Sequence changes at the interface of an antibody Fv with SepF

An aspartate on a loop just ahead of a helix marks the site where an antibody Fv meets its target, the cell division protein SepF from Cyanophyceae. All structures and binding effects described here come from computation, not measurement.

The SepF sequence is: MSELTAFSHSLSSGYEVVVIKPQSLSDTTLIVQALRADKAVILNLEHLDVAEAQRISDFAAGSTYAINGHQSRLGDGVFLFTPNVINIQERTAVPTPAGLV

The starting Fv is: VH: EVQLVQSGAEVKKPGESLKISCKGSGYTFTDYYIGWVRQMPGKGLEWMGMIYPETGTTYYSEKFKVQVTISADKSISTAYLQWSSLKASDTAMYYCARQKRGESSSFDYWGQGTLVTVSS VL: DIVMTQTPLSLSVTPGQPASISCRSSQSLFSVFGIDALHWYLQKPGQSPQLLIYEASKRFSGVPDRFSGSGSGTDFTLKISRVEAEDVGVYYCMQTRDSPKTFGQGTKVEIK

Backbone model:
């Protein structure tokens, strides 16, 4: 089942982040729509067959490039895509205290 | 303890229909894809397609797309491969195999196979 | 379709000696999951295929450490450090990077 949950709330002065767990290539329209609406997209492909994940990732990367957006790999099969107006910065994390994991 | 148990061997004539089954046990059936692989006599392995039983979503090799139907009944943890009209060239061993979600998409466990013989 | 080519197609090995099987793909098998989507199976006589190596180099549970996989991109190798009688059968590589998933032709390994 496709889980097409988007945050419907828009903060009056902030950007939204949409987490998308696509079930098929047809769900890529949600990625494009979010980016065109100046939202950041966290794309989670971890539940997908490798071939389907590859096609969706290629589509999302191409779509992001076309709008001069930004992308970052967050993990194996997890990506961040942002519109041009949202920059991505990587920061060195402080070690997590024991018991949080 | 993971098991995929397939239905028994079939001897059929050209033009007849057939539905063979693959029942999964020892795991949560709807968390995995089930794939179908053909092995013609004396030949190698051919991927036919797969299904995600939770959603019923199917994927087919173009070679087999119009020749077979892949389906599943998640309430009884069973996947199916079926032909509406068998041909002699369908004579082969047919395997089902399980693919874990979010891994390499390899087939980790296989059924014992169902031999389908189609002859007049 | 990605074409998978195995060499050799047949291999006759003295027990205790090493064996090596090559698998080449027509396109890179490296995926968005950061792995090469290449897997090795053994089909023993009269049996179903069984998974040996997944993601090019990872041994599946219960597979003896005499089996190892290596390679990346388009060139992959399965090695058996010391062939035993139970290792006879047909070895297949399979790619899962693209649909349709495709197998190599198989390499028959037998004891001489």
């Amino acid at each position: 089942m496709s889980e097409l949950t988007a945050f419907s709330h828009s903060l009056s002065s902030g950007y939204e982040v949409v987490v998308i767990k696509p079930q098929s290539l047809s769900d890529t329209t949600l990625i494009v729509q979010a980016l065109r609406a100046d939202k950041a997209v966290i794309l989670n492909l971890e539940h997908l067959d490798v071939a389907e994940a590859q096609r969706i990732s290629d589509f999302a990367a191409g779509s992001t490039y076309a709008i001069n957006g930004h992308q970052s790999r967050l993990g194996d099969g997890v990506f961040l895509f942002t519109p041009n107006v949202i920059n991505i910065q990587e920061r060195t994390a402080v070690p997590t205290p024991a018991g949080l994991v | 303890e993971v098991q995929l148990v397939q239905s028994g061997a079939e001897v059929k004539k050209p033009g007849e229909s057939l539905k063979i089954s693959c029942k999964g046990s020892g795991y949560t059936f709807t968390d995995y894809y089930i794939g179908w692989v053909r092995q013609m006599p004396g030949k190698g392995l051919e991927w036919m397609g797969m299904i995600y039983p939770e959603t019923g979503t199917t994927y087919y090799s173009e070679k087999f797309k119009v020749q077979v139907t892949i389906s599943a009944d998640k309430s009884i943890s069973t996947a199916y491969l079926q032909w509406s009209s068998l041909k002699a060239s369908d004579t082969a061993m047919y395997y089902c195999a399980r693919q874990k979600r979010g891994e390499s998409s390899s087939f980790d466990y296989w059924g014992q196979g169902t031999l389908v013989t189609v002859s007049s | 379709d990605i074409v998978m080519t195995q060499t050799p197609l047949s291999l006759s090995v003295t027990p205790g000696q090493p064996a090596s099987i090559s698998c080449r793909s027509s396109q890179s098998l490296f995926s968005v999951f950061g792995i090469d989507a290449l897997h090795w199976y053994l089909q023993k006589p009269g049996q179903s295929p069984q998974l040996l190596i997944y993601e090019a180099s990872k041994r599946f549970s219960g597979v003896p450490d005499r089996f190892s996989g290596s390679g990346s991109g388009t060139d992959f190798t399965l090695k058996i450090s010391r062939v035993e009688a139970e290792d006879v059968g047909v070895y297949y590589c399979m790619q899962t990077r693209d649909s349709p998933k495709t197998f190599g032709q198989g390499t028959k390994v037998e004891i001489k």

Binder residues are labelled HC (heavy chain) or LC (light chain) and numbered sequentially along each chain; all others belong to SepF. Initially the aspartate, Asp49, hydrogen-bonds with HC Tyr33, Gln99 and Ser105, lies against HC Met50 and forms a salt bridge with LC Lys101. LC Val32 and Phe33, in CDR-L1, cover the neighbouring surface around SepF Ala53. Each round alters the parent sequence, the best design up to that point, and is compared with it.

Round 1 makes HC p.Thr55Ser and p.Thr57Ser in CDR-H2, where neither threonine has a steady contact with SepF. The variant is a comparable predicted binder, and the parent sequence stays. The serines also lack steady contacts, so the lost methyl groups probably contribute little.

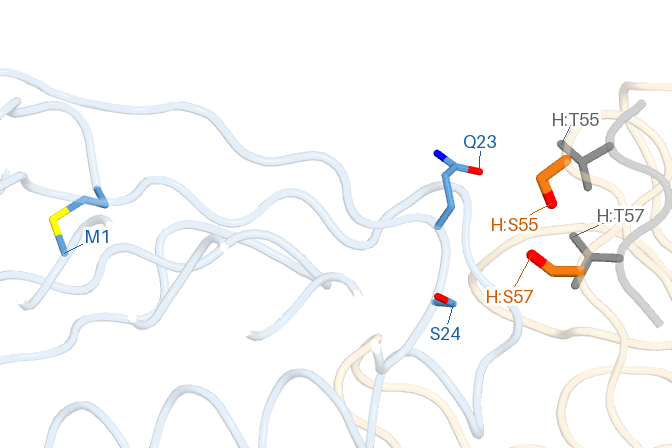
HC p.Thr55Ser and p.Thr57Ser are shown near SepF Met1, Gln23 and Ser24, with old side chains gray, new ones orange and target residues blue. Dashes in these pictures mark polar contacts in a single prediction; a bond that most other predictions lack is treated as absent in the text.

Round 2 pairs HC p.Ser105Gly with LC p.Ser31Asp. The HC serine, in CDR-H3, hydrogen-bonds to Asp49 and the Val50 backbone; the LC serine grazes Val50 and Gln54. A poorer predicted binder results and is discarded. The glycine loses those bonds, while the aspartate rests against Val50. Placing a carboxylate beside a nonpolar group may be costly, although either change could be responsible.

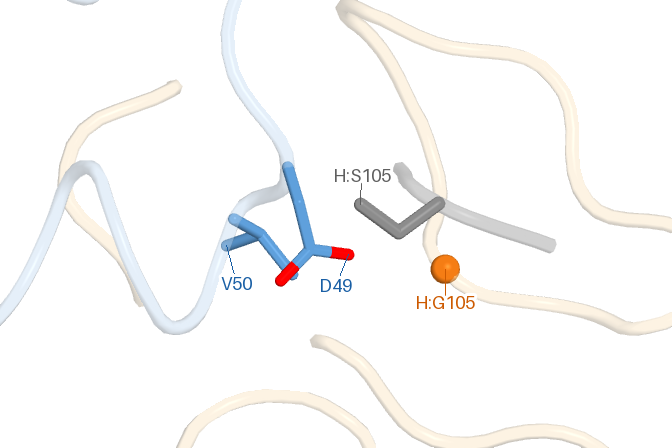
HC p.Ser105Gly is shown with SepF Asp49 and Val50.

In round 3, HC p.Gln99Asn shortens a CDR-H3 partner of Asp49, and LC p.Val32Trp enlarges a residue seated against Ala53, Gln54, Ser57 and Phe79. This is a far poorer predicted binder and is dropped. No reliable binding arrangement emerges, so crowding by tryptophan and insufficient reach by asparagine remain conjectures.

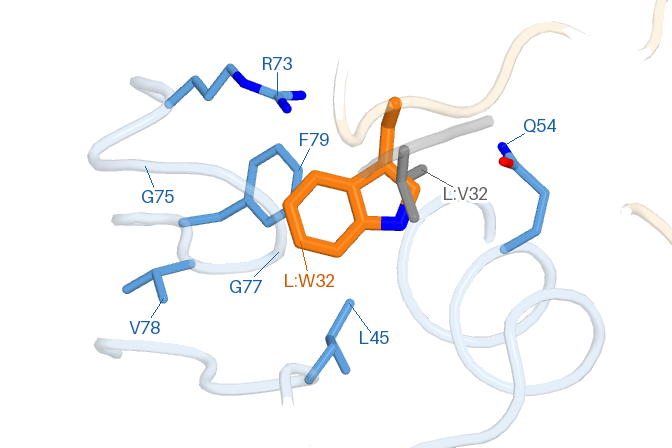
LC p.Val32Trp is overlaid on the parent pose, near SepF Leu45, Gln54, Arg73 and Phe79.

Round 4 introduces LC p.Gly34Arg and p.Ile35Tyr in CDR-L1, where the glycine brushes Arg73 and the isoleucine has no steady contact. The variant is a better predicted binder and becomes the parent sequence. The arginine lies against Arg73 despite their like charges, the tyrosine grazes Val50, and HC Ser105 loses its bond to the Val50 backbone. Added contact surface may outweigh the repulsion, but neither change is tested alone.

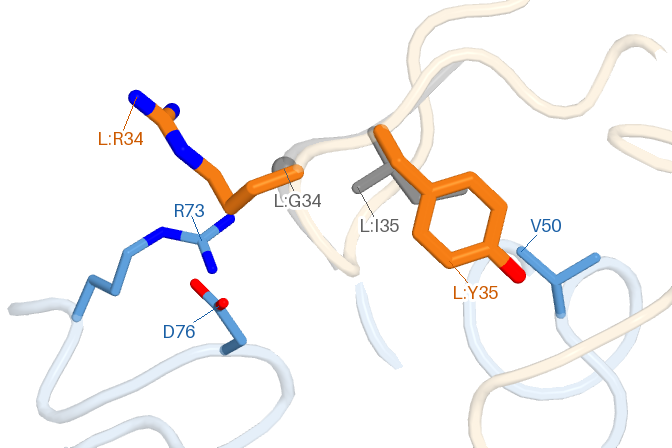
LC p.Gly34Arg and p.Ile35Tyr appear with SepF Val50, Arg73 and Asp76.

Round 5 tests HC p.Gly102Lys, at a CDR-H3 glycine that skims the loop from Glu46 to Asp49. As a predicted binder it is about equal, and it is not adopted. The lysine contacts Glu46 without forming a salt bridge, which may explain the lack of benefit.

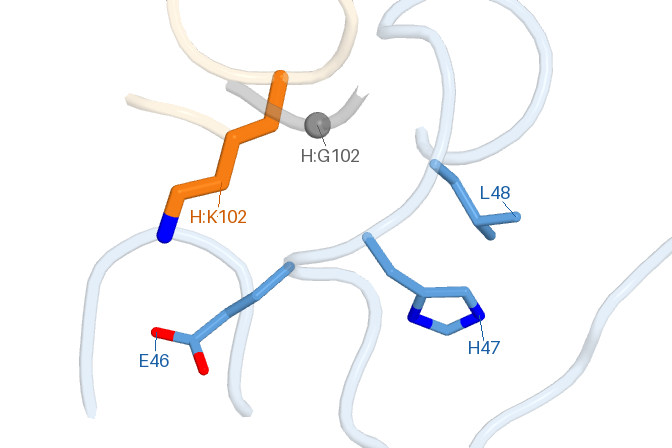
HC p.Gly102Lys is shown with SepF Glu46, His47 and Leu48.

Round 6 combines HC p.Met50Tyr, in CDR-H2 against Asp49, with LC p.Phe33Asn, removing a ring that covers Leu45, Val50, Ala53, Asp76 and Gly77. The pair gives a poorer predicted binder and is set aside. Tyrosine preserves the Asp49 contact, but asparagine only brushes Arg73, Gly77 and Phe79, and LC Val32 leaves Ala53. Lost hydrophobic packing is the likely cost.

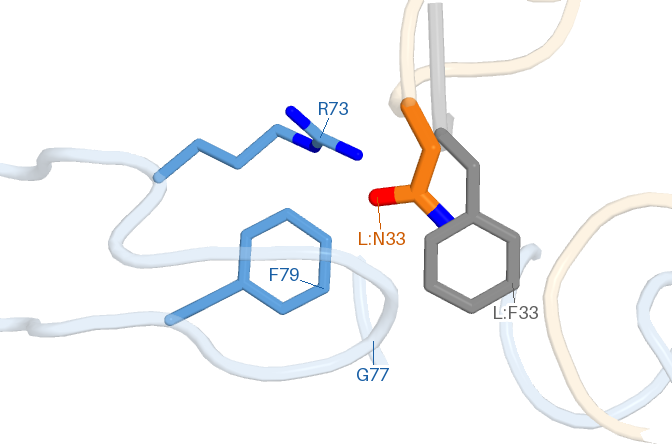
LC p.Phe33Asn appears with SepF Arg73, Gly77 and Phe79, with the parent overlaid on the variant's pose.

In round 7, HC p.Tyr33Gly removes a CDR-H1 side chain that lies against Asp49 and hydrogen-bonds to its backbone. The variant is a poorer predicted binder, so the tyrosine stays. Glycine makes no steady contact, and HC Met50 also loses Asp49. HC Tyr52 picks up a bond to Asp49, apparently without making up for the missing ring.

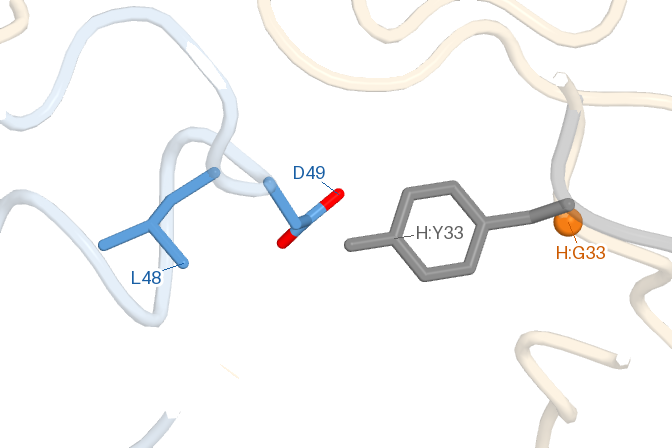
HC p.Tyr33Gly is shown with SepF Leu48 and Asp49.

Round 8 applies HC p.Gln99Arg and LC p.Phe33Lys, replacing the amide bonded to Asp49 and the ring over Leu45, Val50 and Ala53. The result, a far poorer predicted binder, is rejected. Arginine forms a salt bridge with Asp49 and lysine bonds to the Glu46 and Leu48 backbones, but HC Tyr33 loses its hydrogen bond. The new polar contacts probably cannot repay uncovering the nonpolar patch.

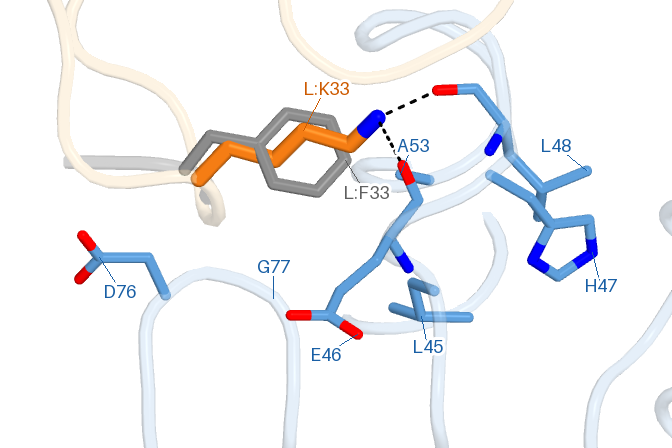
LC p.Phe33Lys appears with SepF residues including Leu45, Glu46, Leu48 and Ala53.

Round 9 makes HC p.Tyr59Leu, at a CDR-H2 residue grazing Glu52, and LC p.Arg97His, at a CDR-L3 residue resting on Gln54. Together they yield a far poorer predicted binder, and neither is kept. The complex cannot be modelled with confidence, so contacts offer no explanation.

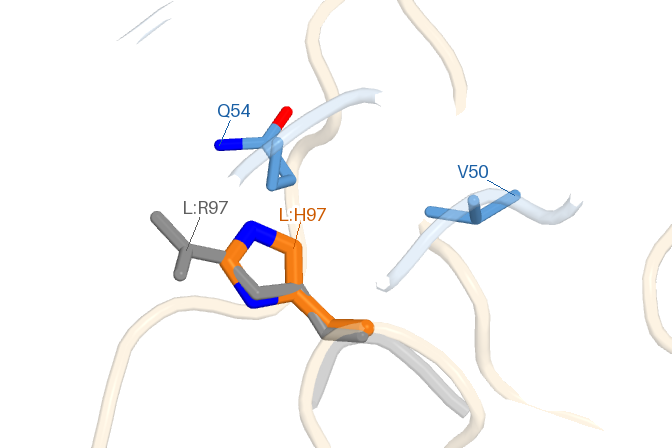
LC p.Arg97His is shown with SepF Val50 and Gln54.

In round 10, HC p.Met50Asp and p.Arg101Tyr replace residues lying against Asp49 and His47, respectively. The variant is a far poorer predicted binder and is discarded. Its placement on SepF is uncertain; repulsion between the new aspartate and Asp49 is plausible but not isolated.

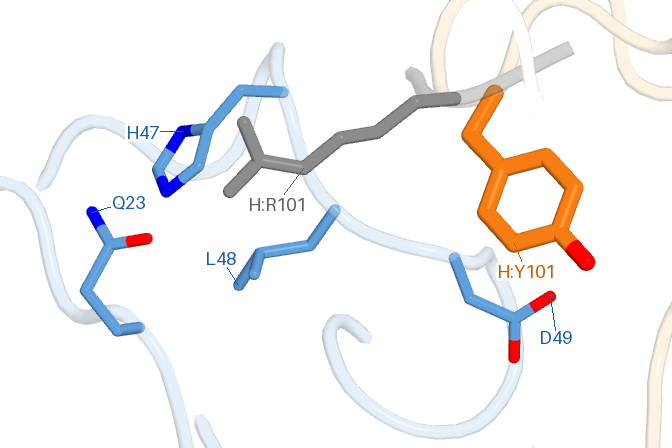
HC p.Arg101Tyr appears with SepF Gln23, His47, Leu48 and Asp49.

Round 11 brings LC p.Arg34His and p.Arg97His, at arginines contacting Arg73 and Gln54, respectively. This makes a poorer predicted binder, and both arginines stay. Each histidine keeps that partner and hydrogen-bonds to it, while LC Val32 trades a backbone bond with Arg73 for one with Gly77. Arginine's length or charge may matter more than the added bonds.

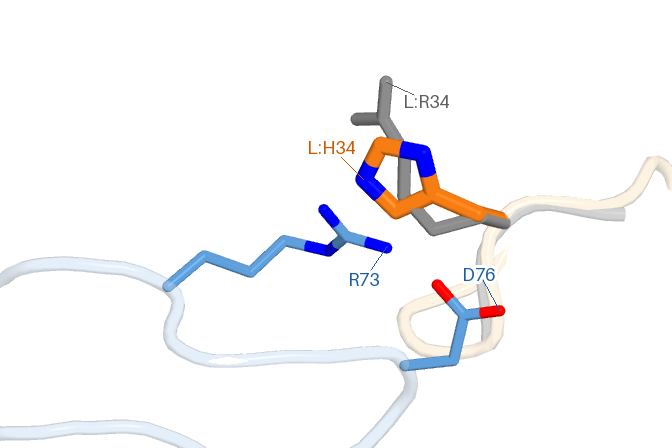
LC p.Arg34His is shown with SepF Arg73 and Asp76.

Round 12 joins HC p.Gly102Ala, at the glycine skimming the Asp49 loop, with LC p.Phe30Val, at a CDR-L1 ring just touching Gln54. The outcome is a poorer predicted binder, which is not retained. Alanine contacts Glu46 and His47 and gains a backbone bond with Leu48, while valine still grazes Gln54. These contacts do not explain the decline.

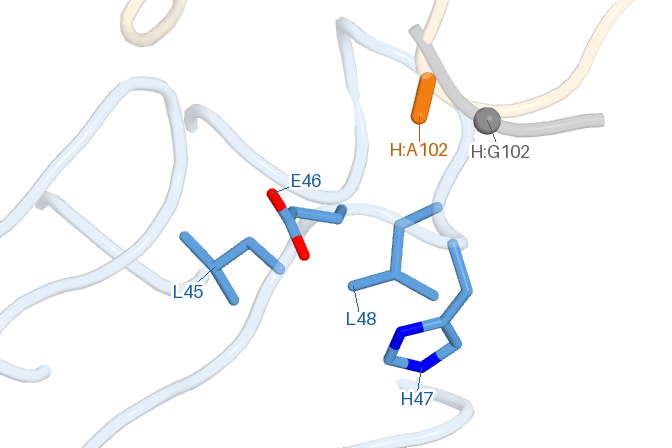
HC p.Gly102Ala appears with SepF Leu45 through Leu48.

Round 13 tests HC p.Gln99Tyr and p.Ser105Val, where the glutamine bonds to Asp49 and the serine rests on Val50. The variant is a similar predicted binder, leaving the parent sequence unchanged. Tyrosine keeps the Asp49 bond, but valine has no steady contact and HC Tyr33 loses its hydrogen bond. New bonds from HC Tyr59 to Glu52 and from HC Arg101 to the Gln23 backbone may offset those losses.

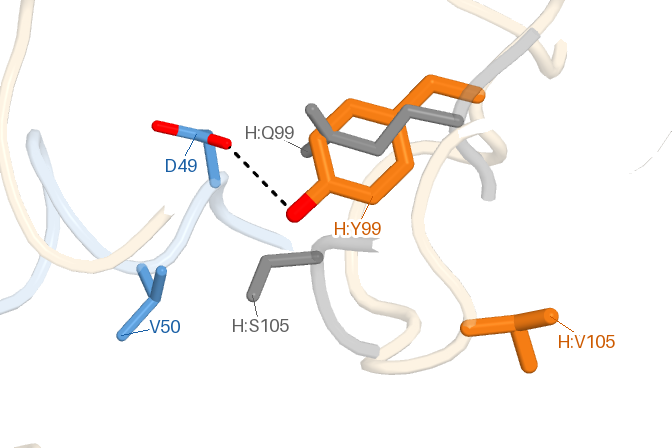
HC p.Gln99Tyr and p.Ser105Val are shown with SepF Asp49 and Val50.

In round 14, HC p.Thr57Ile replaces a residue without steady contacts, and LC p.Thr96Ala trims a CDR-L3 residue that brushes Val50 and Ala51. A better predicted binder emerges, and both changes enter the parent sequence. Isoleucine reaches Gln23, alanine keeps the same light contacts, and HC Ser105 regains bonds to Asp49 and the Val50 backbone. The added packing or a closer fit around Val50 could account for the gain.

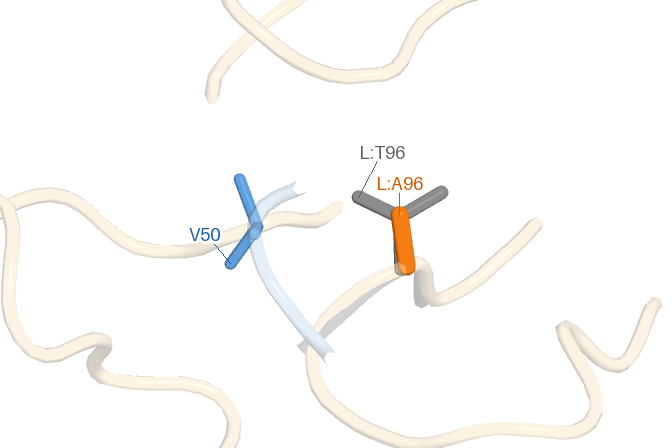
LC p.Thr96Ala appears with SepF Val50.

Round 15 reverses a CDR-H3 charge with HC p.Glu103Lys, where the glutamate only grazes Val50. The variant is a better predicted binder and is carried forward. The lysine lies against Glu46 and forms a salt bridge with it. Matching this acidic loop's charge probably outweighs the loss of the HC Ser105 hydrogen bonds and of HC Arg101 packing against His47.

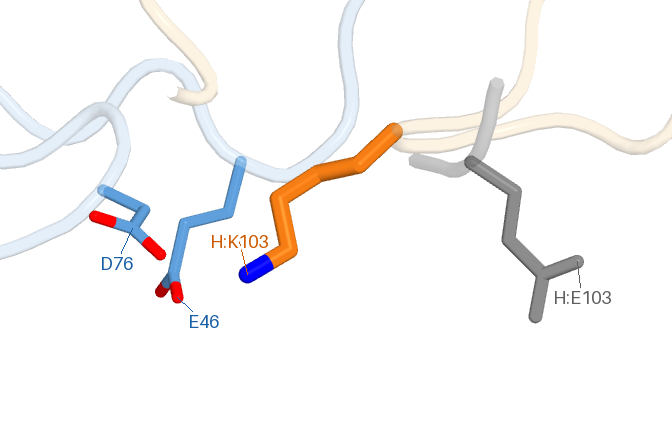
HC p.Glu103Lys is shown with SepF Glu46 and Asp76.

Round 16 couples HC p.Gln99His, at the Asp49 partner, with LC p.Phe60Ala, at a CDR-L2 residue lacking steady target contact. The pair is a poorer predicted binder and is dropped. Histidine still bonds to Asp49 and alanine gains no contact, while HC Ser105 leaves Val50. The cause is unclear from these contacts.

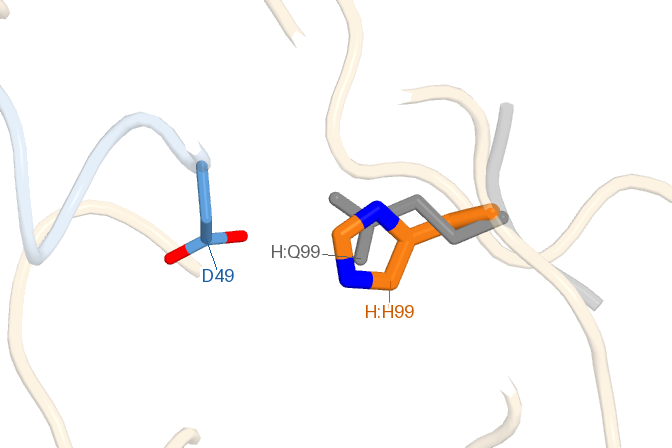
HC p.Gln99His appears with SepF Asp49.

Round 17 installs LC p.Tyr35Trp and p.Arg97Trp, where the tyrosine brushes Val50 and the arginine rests on Gln54. This far poorer predicted binder is not kept. The tryptophans contact Asp76 and Gln54, respectively, but HC Lys103 loses Glu46 and LC Val32 loses Ala53. The bulky rings may shift the Fv on the site.

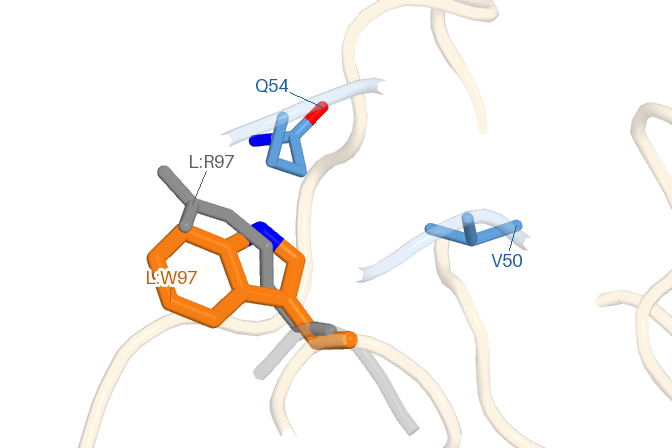
LC p.Arg97Trp is shown with SepF Val50 and Gln54.

Round 18 makes LC p.Phe33Arg alone, replacing the ring over Leu45, Glu46, Val50, Ala53 and Gly77. The variant is a poorer predicted binder, so phenylalanine remains. Arginine bonds to the Leu45, Glu46 and Leu48 backbones but gives up the nonpolar contacts, and the HC Lys103 salt bridge disappears. As with asparagine and lysine, a polar side chain seems ill suited to this patch.

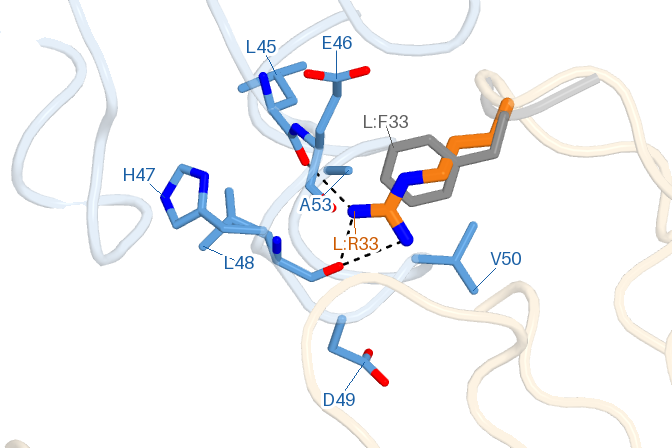
LC p.Phe33Arg appears with SepF Leu45 through Val50 and Ala53.

The best design overall comes from round 15 and carries HC p.Thr57Ile and p.Glu103Lys with LC p.Gly34Arg, p.Ile35Tyr and p.Thr96Ala. It is a far better predicted binder than the starting Fv, and its interface is modelled with moderate confidence. In this model LC Arg34 also forms a salt bridge with Asp76, which may offset its proximity to Arg73.

Its sequence is: VH: EVQLVQSGAEVKKPGESLKISCKGSGYTFTDYYIGWVRQMPGKGLEWMGMIYPETGITYYSEKFKVQVTISADKSISTAYLQWSSLKASDTAMYYCARQKRGKSSSFDYWGQGTLVTVSS VL: DIVMTQTPLSLSVTPGQPASISCRSSQSLFSVFRYDALHWYLQKPGQSPQLLIYEASKRFSGVPDRFSGSGSGTDFTLKISRVEAEDVGVYYCMQARDSPKTFGQGTKVEIK

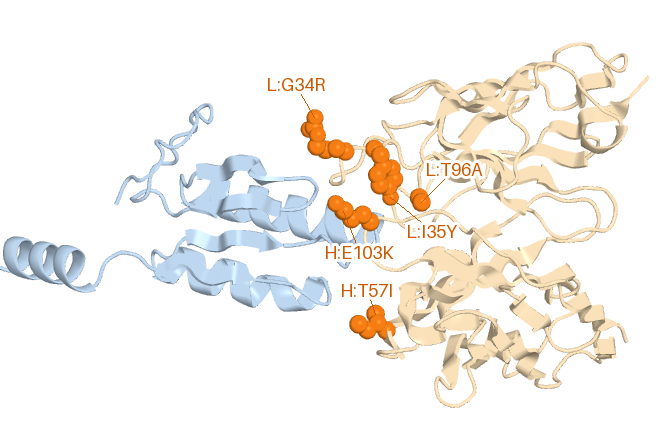
The whole final complex shows SepF in pale blue and the Fv in pale orange, with side chains that differ from the start as orange spheres.

Against this site, the predictions favor surrounding Asp49 with an aromatic hydrogen-bond donor at HC Tyr33, an uncharged packing residue at HC Met50, a neutral donor at HC Gln99 and a positive charge at LC Lys101, though that lysine is never varied. They favor hydrophobic cover around Ala53 from a compact LC Val32 and an aromatic LC Phe33. Long basic side chains suit the surrounding surface, with HC Lys103 at Glu46, LC Arg34 at Asp76 and LC Arg97 at Gln54, while HC Ile57 adds packing at Gln23. Single changes support HC Tyr33, HC Lys103 and LC Phe33 directly; the other preferences rest on paired changes or modelled contacts. The predictions disfavor polar replacements for LC Phe33, even those that add hydrogen bonds, and removal of the HC Tyr33 ring. More tentatively, they disfavor acidic residues near SepF Asp49 and Val50, and tryptophans in the contacting LC loops.